Our target is a flavin reductase-like domain-containing protein from Flavobacteriaceae. Its site spans helices, strands and loops, with hydrophobic patches among charged side chains.

Here is the target: MCITQEQFKEGMQQLAAAVTIIATAHNGQRSGLTATAVCSVSDSPPTLLVCVNKNAFAHDQILAAKRFSVNVLSKRQVEVSNAFAGRYEDPSEKFKTGDWQDNAQGIPVLQGALVQWSCALTQVVEQGSHSVFFGQVEAVAMADDAPLLYGQKSYKTLSAL

And here is the starting minibinder, 63 residues long: MSKFELTQKAAVKNFELAQELFEELGGDSGYYWIDEELFDEMYKIFLEKATEEQWEILKKAVE

Predicted complex (target, then binder):
Amino acid sequence: MCITQEQFKEGMQQLAAAVTIIATAHNGQRSGLTATAVCSVSDSPPTLLVCVNKNAFAHDQILAAKRFSVNVLSKRQVEVSNAFAGRYEDPSEKFKTGDWQDNAQGIPVLQGALVQWSCALTQVVEQGSHSVFFGQVEAVAMADDAPLLYGQKSYKTLSAL
Amino acid sequence: MSKFELTQKAAVKNFELAQELFEELGGDSGYYWIDEELFDEMYKIFLEKATEEQWEILKKAVE
């Protein structure tokens, strides 16, 4: 008993999600991607997960670096979201959009992001087209702004009821 | 620039225009995420179905 891919996608469109950039660096090369598949796992120890397509250049780079950042975008960072969804011959070209600085482990973090999570990779689980990367959070920075969301086929932000 | 590069740049610089054209040409409007997979699907649909006039619209979007 299976639902169709279309049914699944239609359902997932109703699950509005914060837009993030997952970023890493390995052997002097930065890479990253726009992602919404981010979830808290535990606060003891502080752990999140991200789901990354195996075909993304950053996928193997995260595995090699064993570290990554999760950069929760503010509503003012749509251009960063679009840039990190694009493909470039040089994956580091994405980083010309946004103000990126390296953390203590040499991983780029986005200045002005609503939240910057610096993570160490602790576990990888493969599932179909994606890998689930578990990250223990080693550092955090935050800004005071409204989040960038994606759902129902467009970018959104939060509004009071 | 190649059609691939044009598609990527247009989607980055004018996402709403690119998304509207993608859906007009029968692209999968069920995508629930913004990522390289969506942009790759845009290229696939544009390559298969976009007219010369529609390619010109994309060129203007990156100017």
């Amino acid at each position: 008993m299976c639902i169709t891919q279309e049914q699944f996608k239609e359902g997932m469109q109703q699950l509005a999600a914060a837009v993030t950039i997952i970023a890493t660096a390995h052997n002097g090369q930065r890479s990253g991607l726009t992602a919404t598949a981010v979830c808290s796992v535990s606060d003891s120890p502080p752990t999140l997960l991200v789901c990354v397509n195996k075909n993304a250049f950053a996928h193997d780079q995260i595995l090699a670096a064993k570290r990554f950042s999760v950069n929760v975008l503010s509503k003012r960072q749509v251009e960063v979201s679009n840039a990190f969804a694009g493909r470039y011959e040089d994956p580091s070209e994405k980083f010309k959009t946004g103000d990126w600085q390296d953390n203590a482990q040499g991983i780029p973090v986005l200045q002005g992001a609503l939240v910057q999570w610096s993570c160490a990779l602790t576990q990888v689980v493969e599932q179909g087209s994606h890998s689930v990367f578990f990250g223990q959070v080693e550092a955090v920075a935050m800004a005071d702004d409204a989040p960038l969301l994606y759902g129902q086929k467009s970018y959104k932000t939060l509004s009071a009821l | 620039m190649s059609k691939f590069e044009l598609t990527q740049k247009a989607a980055v610089k004018n996402f709403e225009l690119a998304q509207e054209l993608f859906e007009e040409l029968g692209g999968d409007s069920g995508y629930y995420w913004i990522d390289e997979e969506l942009f790759d699907e845009m290229y696939k649909i544009f390559l298969e179905k976009a007219t010369e006039e529609q390619w010109e619209i994309l060129k203007k979007a990156v100017e």

Every structure and binding effect I describe was computed, not measured. Replacements are always in the binder, and each mutant was compared with the parent sequence, the best design up to that point.

We began with I34->L/K60->E. Loop residue I34 rested against target Y150 and Y155, while K60, in helix 4, had no lasting contact. Predicted binding improved, and both replacements were kept. L34 held both tyrosines and added target T34, so leucine's branching may have fitted better, although neither replacement was tested alone.

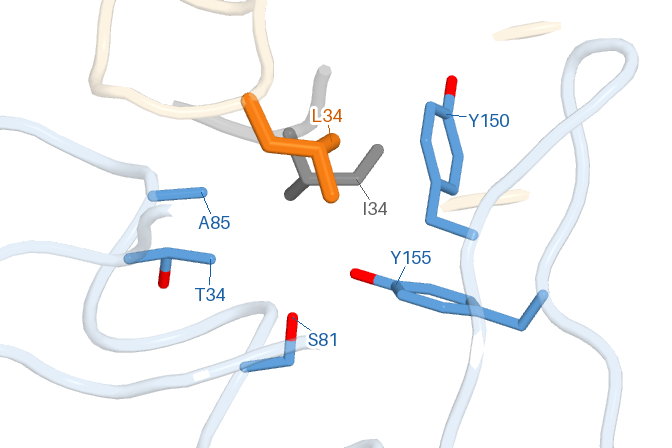
I34->L near target T34, Y150 and Y155, with the old side chain gray, the new orange and target residues blue. Only one of the repeated predictions is pictured each time, with dashes for its possible hydrogen bonds; only those that persist from model to model count as bonds in the text.

L34->I/E36->M restored that isoleucine and changed helix 3, where E36 formed salt bridges with target R87 and K94 and a backbone hydrogen bond with A85. The pair was predicted to be severely damaging, and no reliable binding arrangement emerged. Since the starting design had accommodated isoleucine, I suspect the lost charge.

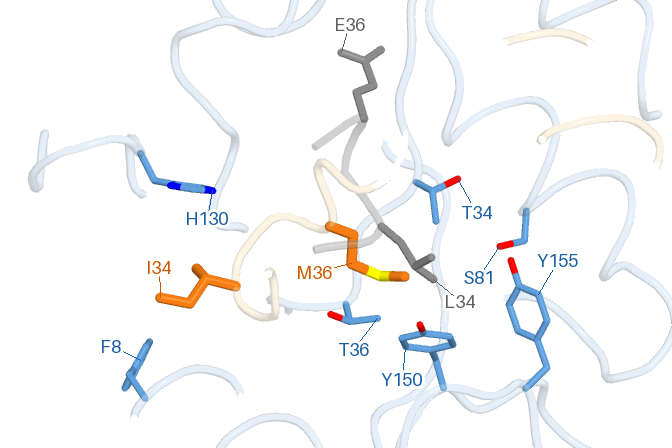
L34->I/E36->M laid onto the parent's pose, near target T34, H130, Y150 and Y155.

In F4->L/D28->V/L34->M, the old residues met target R87 through F4 in helix 1, K153 through a salt bridge from loop residue D28, and T34 and both tyrosines through L34. Predicted binding was greatly reduced. The binder shifted: L4 lost steady contact, V28 lay against target E6, and M34 added target A85. Losing the aromatic ring and the charge may have loosened two anchors.

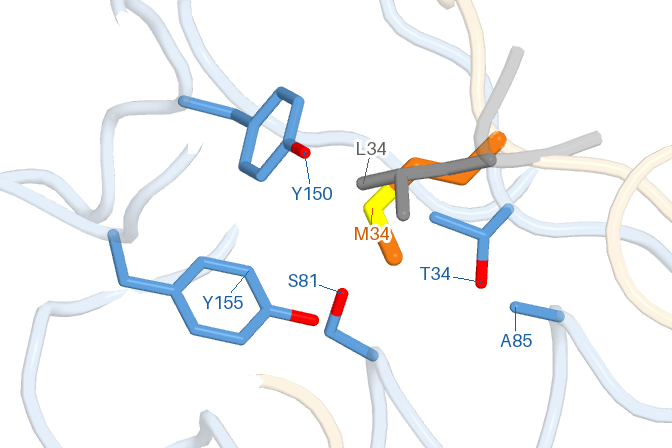
L34->M among target T34, A85, Y150 and Y155.

W33->F altered a loop tryptophan nestled against target F8, K9 and M12. It was predicted to be highly damaging. Phenylalanine retained K9 and M12 but missed F8, suggesting that a single ring was too small to span this patch.

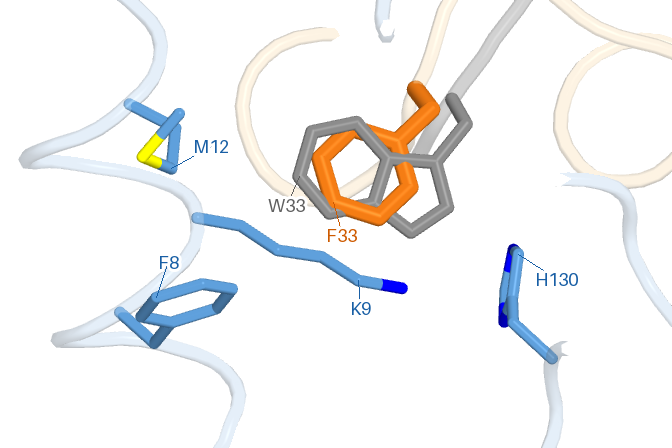
W33->F beside target F8, K9 and M12.

Next came A11->S/L21->I/G30->A. A11 in helix 1 and L21 in helix 2 had no regular target partner, while the loop backbone at G30 hydrogen-bonded to target Q13. The combination was predicted to be advantageous and became the parent sequence. S11 made a backbone hydrogen bond with target N82, A30 touched target Q13 and K153, and I21 remained without a partner. The added bond or alanine's methyl group could have helped, but their effects cannot be separated.

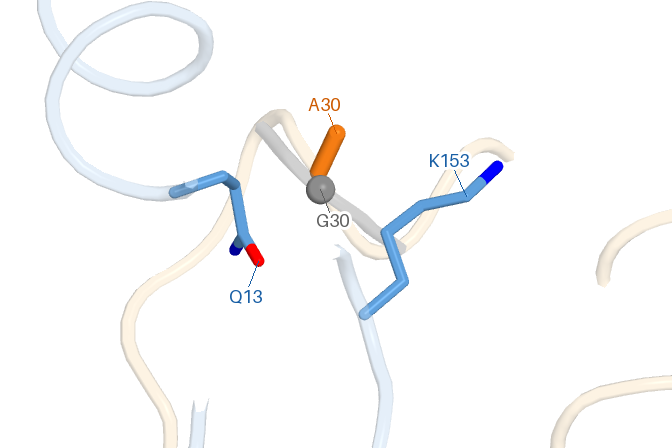
G30->A beside target Q13 and K153.

T7->F changed a helix 1 residue with no persistent target contact. Predicted binding improved, and this replacement was also carried forward. F7 made no steady contact either, so its own contacts offer no explanation. The effect may have been indirect, since binder F15 now reached target A85, and binder E16 engaged target Y155.

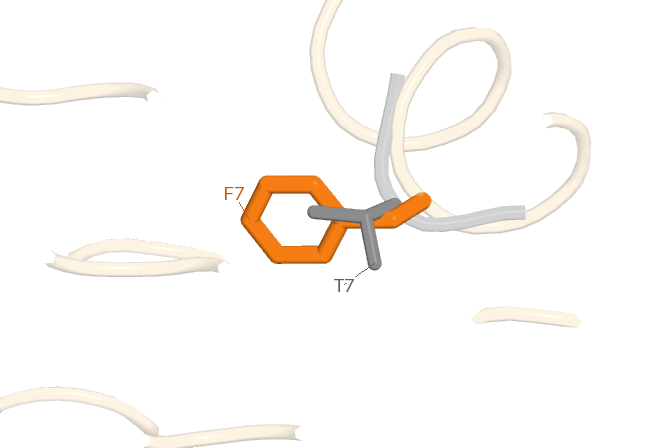
T7->F, with no target residue close enough to draw.

With W33->Q, we returned to the tryptophan covering target F8, K9 and M12. Predicted binding was sharply reduced. Glutamine only grazed target T36, and, as with phenylalanine, the likely problem was losing the broad indole surface.

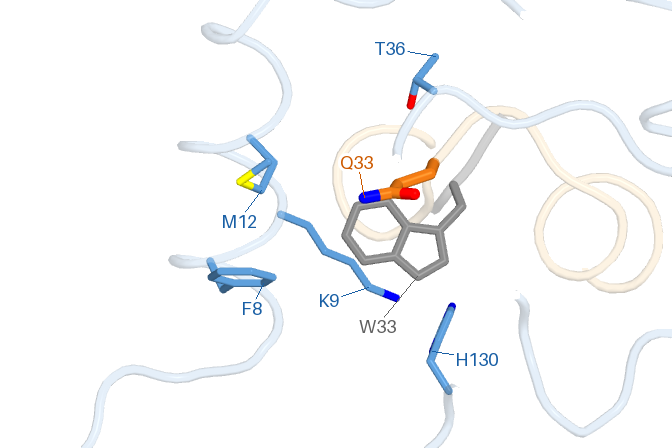
W33->Q near target F8, K9, M12 and T36.

F15->T replaced a helix 2 ring lying against target N82 and A85. This mutant was predicted to be damaging. Threonine touched and hydrogen-bonded to N82 but left A85, so a polar bond apparently could not make up for the ring's packing.

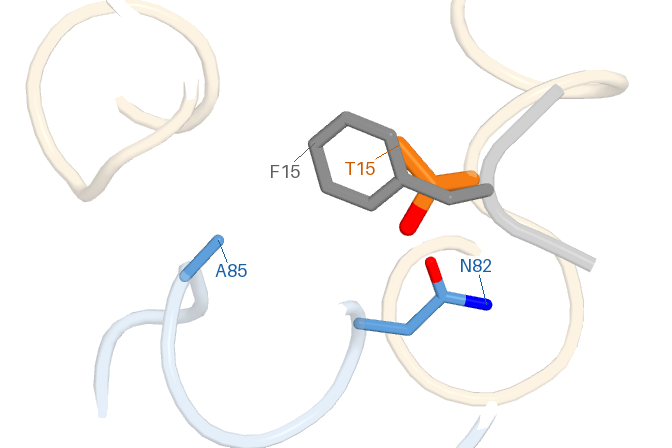
F15->T beside target N82 and A85.

S29->Y/E36->D changed a loop serine touching target K153 and the glutamate bridging target R87 and K94. Predicted binding was greatly reduced, and the binder could not be placed with confidence. Aspartate keeps the charge but is one carbon shorter, so reach may have mattered, as may the bulk of tyrosine.

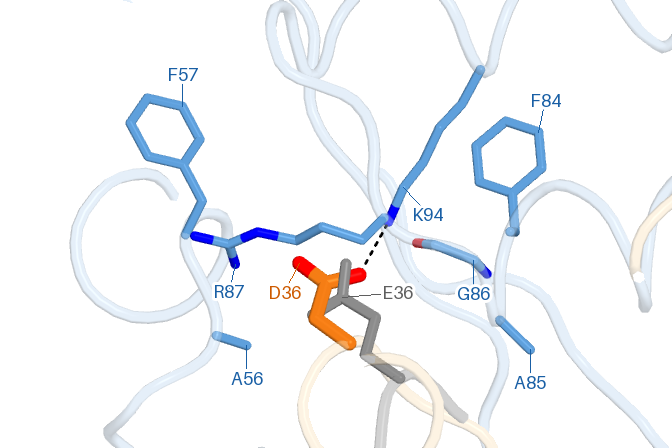
E36->D near target A85, R87 and K94.

Y31->F removed the hydroxyl from a loop tyrosine resting on target E6 and E10. The replacement was predicted to be very damaging. Phenylalanine touched the same residues, so the contacts do not explain this. Perhaps the polar hydroxyl suited those acidic surroundings.

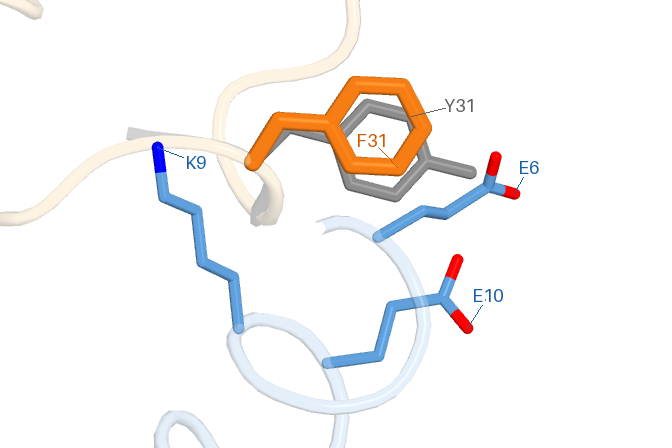
Y31->F beside target E6, K9 and E10.

Then we had Q19->M/D35->S/E36->D. In helix 2, Q19 hydrogen-bonded to target Y150 and the K153 backbone; loop residue D35 brushed target T34 and A85; and E36 held its salt bridges. Predicted binding was strongly reduced, with no dependable arrangement of the complex. Methionine cannot reproduce glutamine's hydrogen bonds, and the shortened acid was again a suspect, but no single cause was isolated.

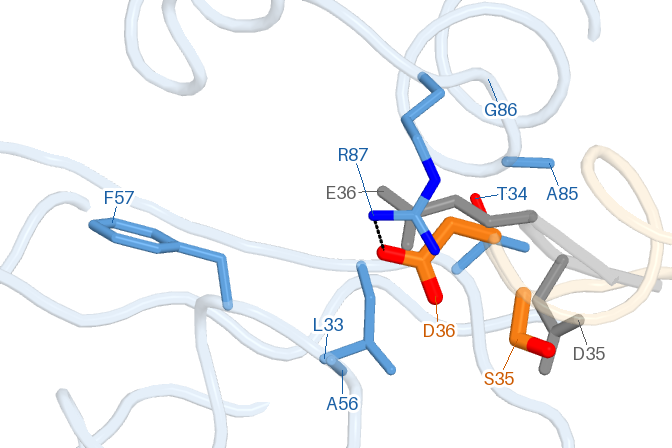
D35->S/E36->D near target T34, A85 and R87.

F15->N revisited the ring against target N82 and A85. Here predicted binding was greatly reduced. Asparagine kept only N82, and the binder's loop contacts rearranged, with D28 losing its salt bridge to target K153. Together with threonine, this suggests that position 15 needed a large nonpolar side chain.

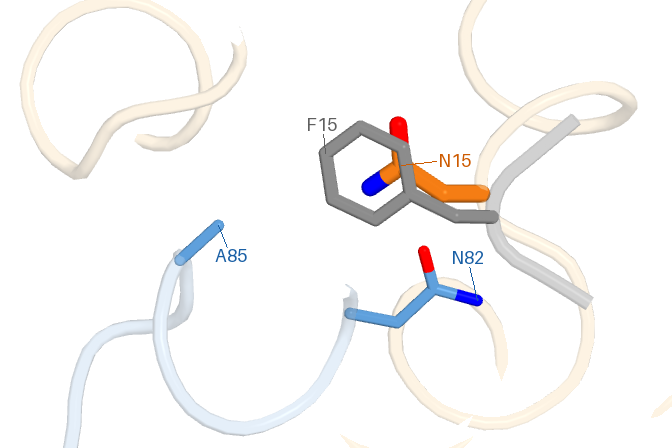
F15->N beside target N82 and A85.

Y32->W enlarged a loop residue that only skimmed target K9 and Q13. It was predicted to be severely damaging. W32 reached target F8 and M12, but binder S29, Y31 and E37 lost contacts with target K153, E10 and K9, respectively. Entering the patch used by binder W33 may have displaced the loop.

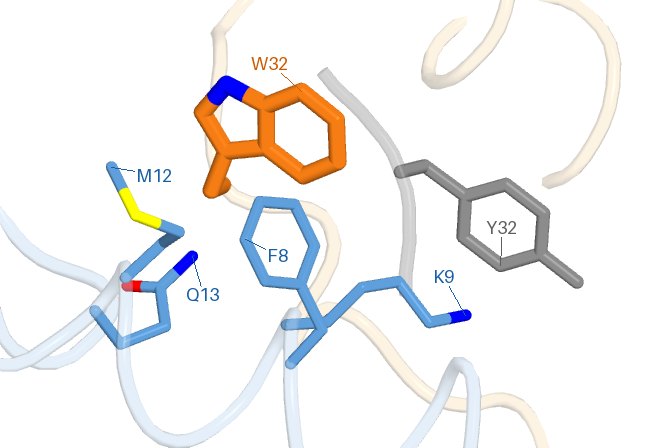
Y32->W near target F8, K9, M12 and Q13, with the old binder laid onto the new pose.

E36->K reversed the charge paired with target R87 and K94. Predicted binding was sharply reduced. Lysine kept the backbone bond to target A85 and gained one to the target N55 backbone, but both salt bridges vanished. Its positive charge now sat near R87, making repulsion a likely contributor.

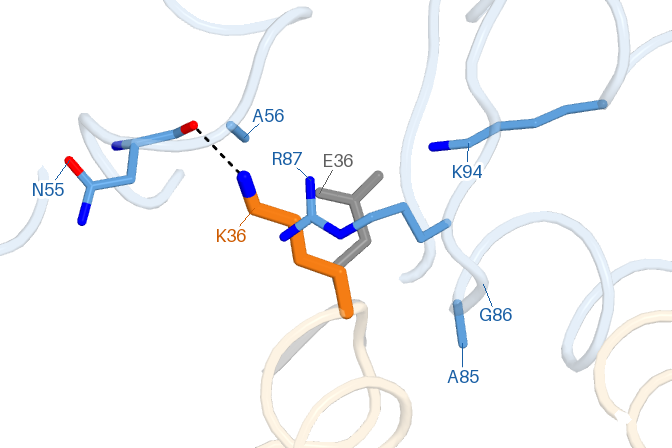
E36->K among target N55, A85, R87 and K94.

In D35->S/V62->I, the loop aspartate had lightly touched target T34 and A85, while V62 in helix 4 had no stable contact. The pair was predicted to be highly damaging. S35 brushed only A85, I62 found no partner, and binder S29 left target K153. These small changes hardly explain the result, though loop shape or the binder's own packing might have suffered.

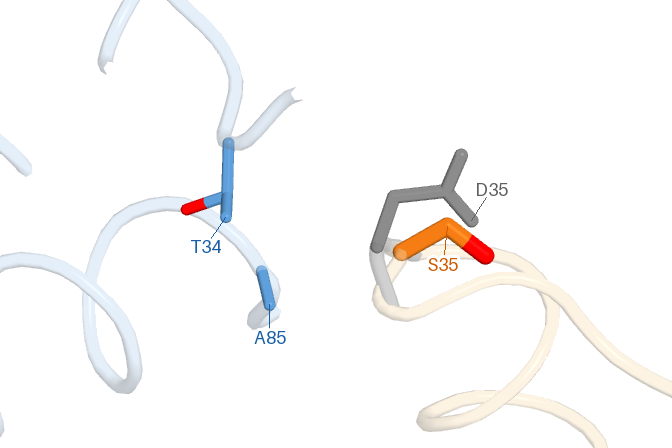
D35->S beside target T34 and A85.

F39->P replaced a helix 3 ring leaning on target G86 and R87. Predicted binding was greatly reduced, and no convincing placement was found. Proline removes both the aromatic surface and a backbone hydrogen-bond donor, so it probably cost packing and disturbed the helix.

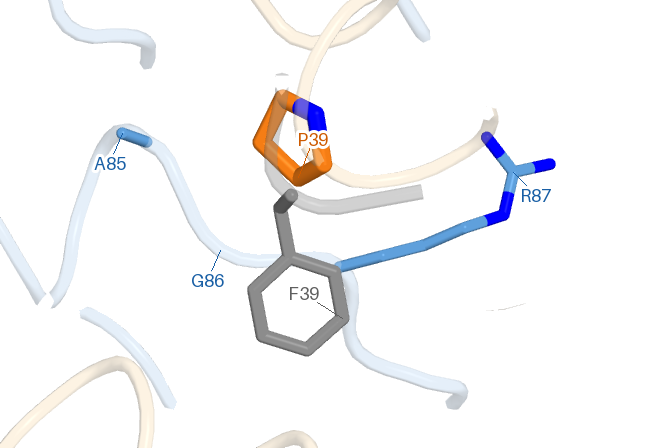
F39->P near target A85, G86 and R87.

S29->F/Y31->W enlarged two loop residues, the first touching target K153 and the second target E6 and E10. This mutant was predicted to be very damaging. F29 kept K153 and added target Y150, but W31 left the glutamates and merely grazed target K9 and Q13. Binder F15 and E16 also lost contacts, suggesting that the added bulk unsettled helix 2.

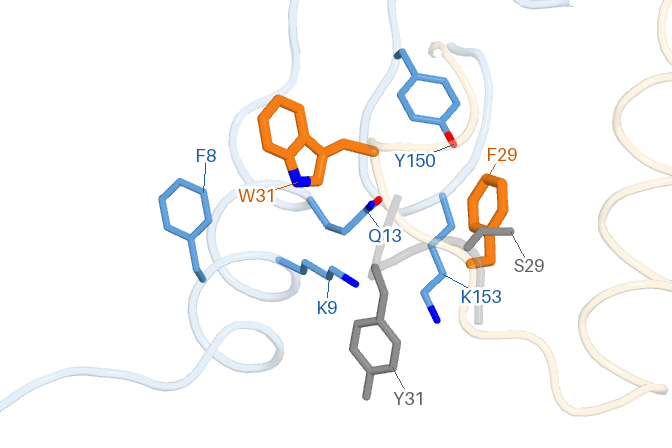
S29->F/Y31->W near target K9, Q13, Y150 and K153, with the old binder laid onto the new pose.

The best design therefore carried T7->F/A11->S/L21->I/G30->A/I34->L/K60->E. Its predicted binding was greatly improved over the start, and its interface was modelled with confidence.

Here is its sequence: MSKFELFQKASVKNFELAQEIFEELGGDSAYYWLDEELFDEMYKIFLEKATEEQWEILKEAVE

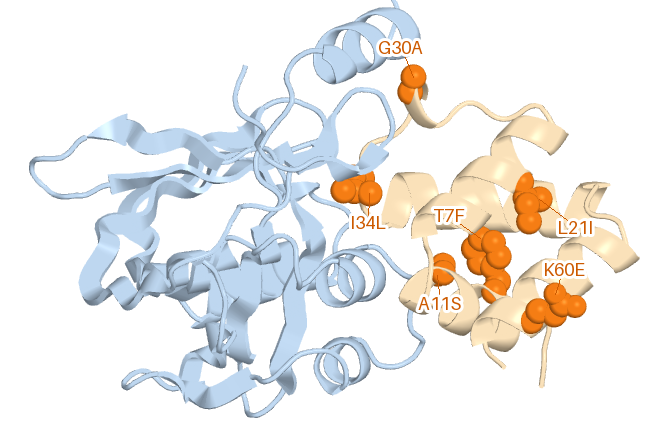
The final complex, with the target pale blue, the binder pale orange and side chains that differ from the start as orange spheres.

So what does this target want from a binder? The predictions favor glutamate at 36 to reach target R87 and K94, tryptophan at 33 to cover target F8, K9 and M12, and tyrosine at 31 beside target E6 and E10. They favor phenylalanine at 15 and 39, along the target stretch from N82 to R87, and at 7, for less obvious reasons. With evidence only from combined replacements, they also favor leucine at 34 against the target tyrosines, alanine at 30, serine at 11, and hydrogen-bonding glutamine at 19.

They argue against removing or reversing the charge at 36, shrinking the rings at 15 and 33, putting proline at 39, and adding bulk to the loop from 29 to 32, where new contacts came at the expense of existing ones.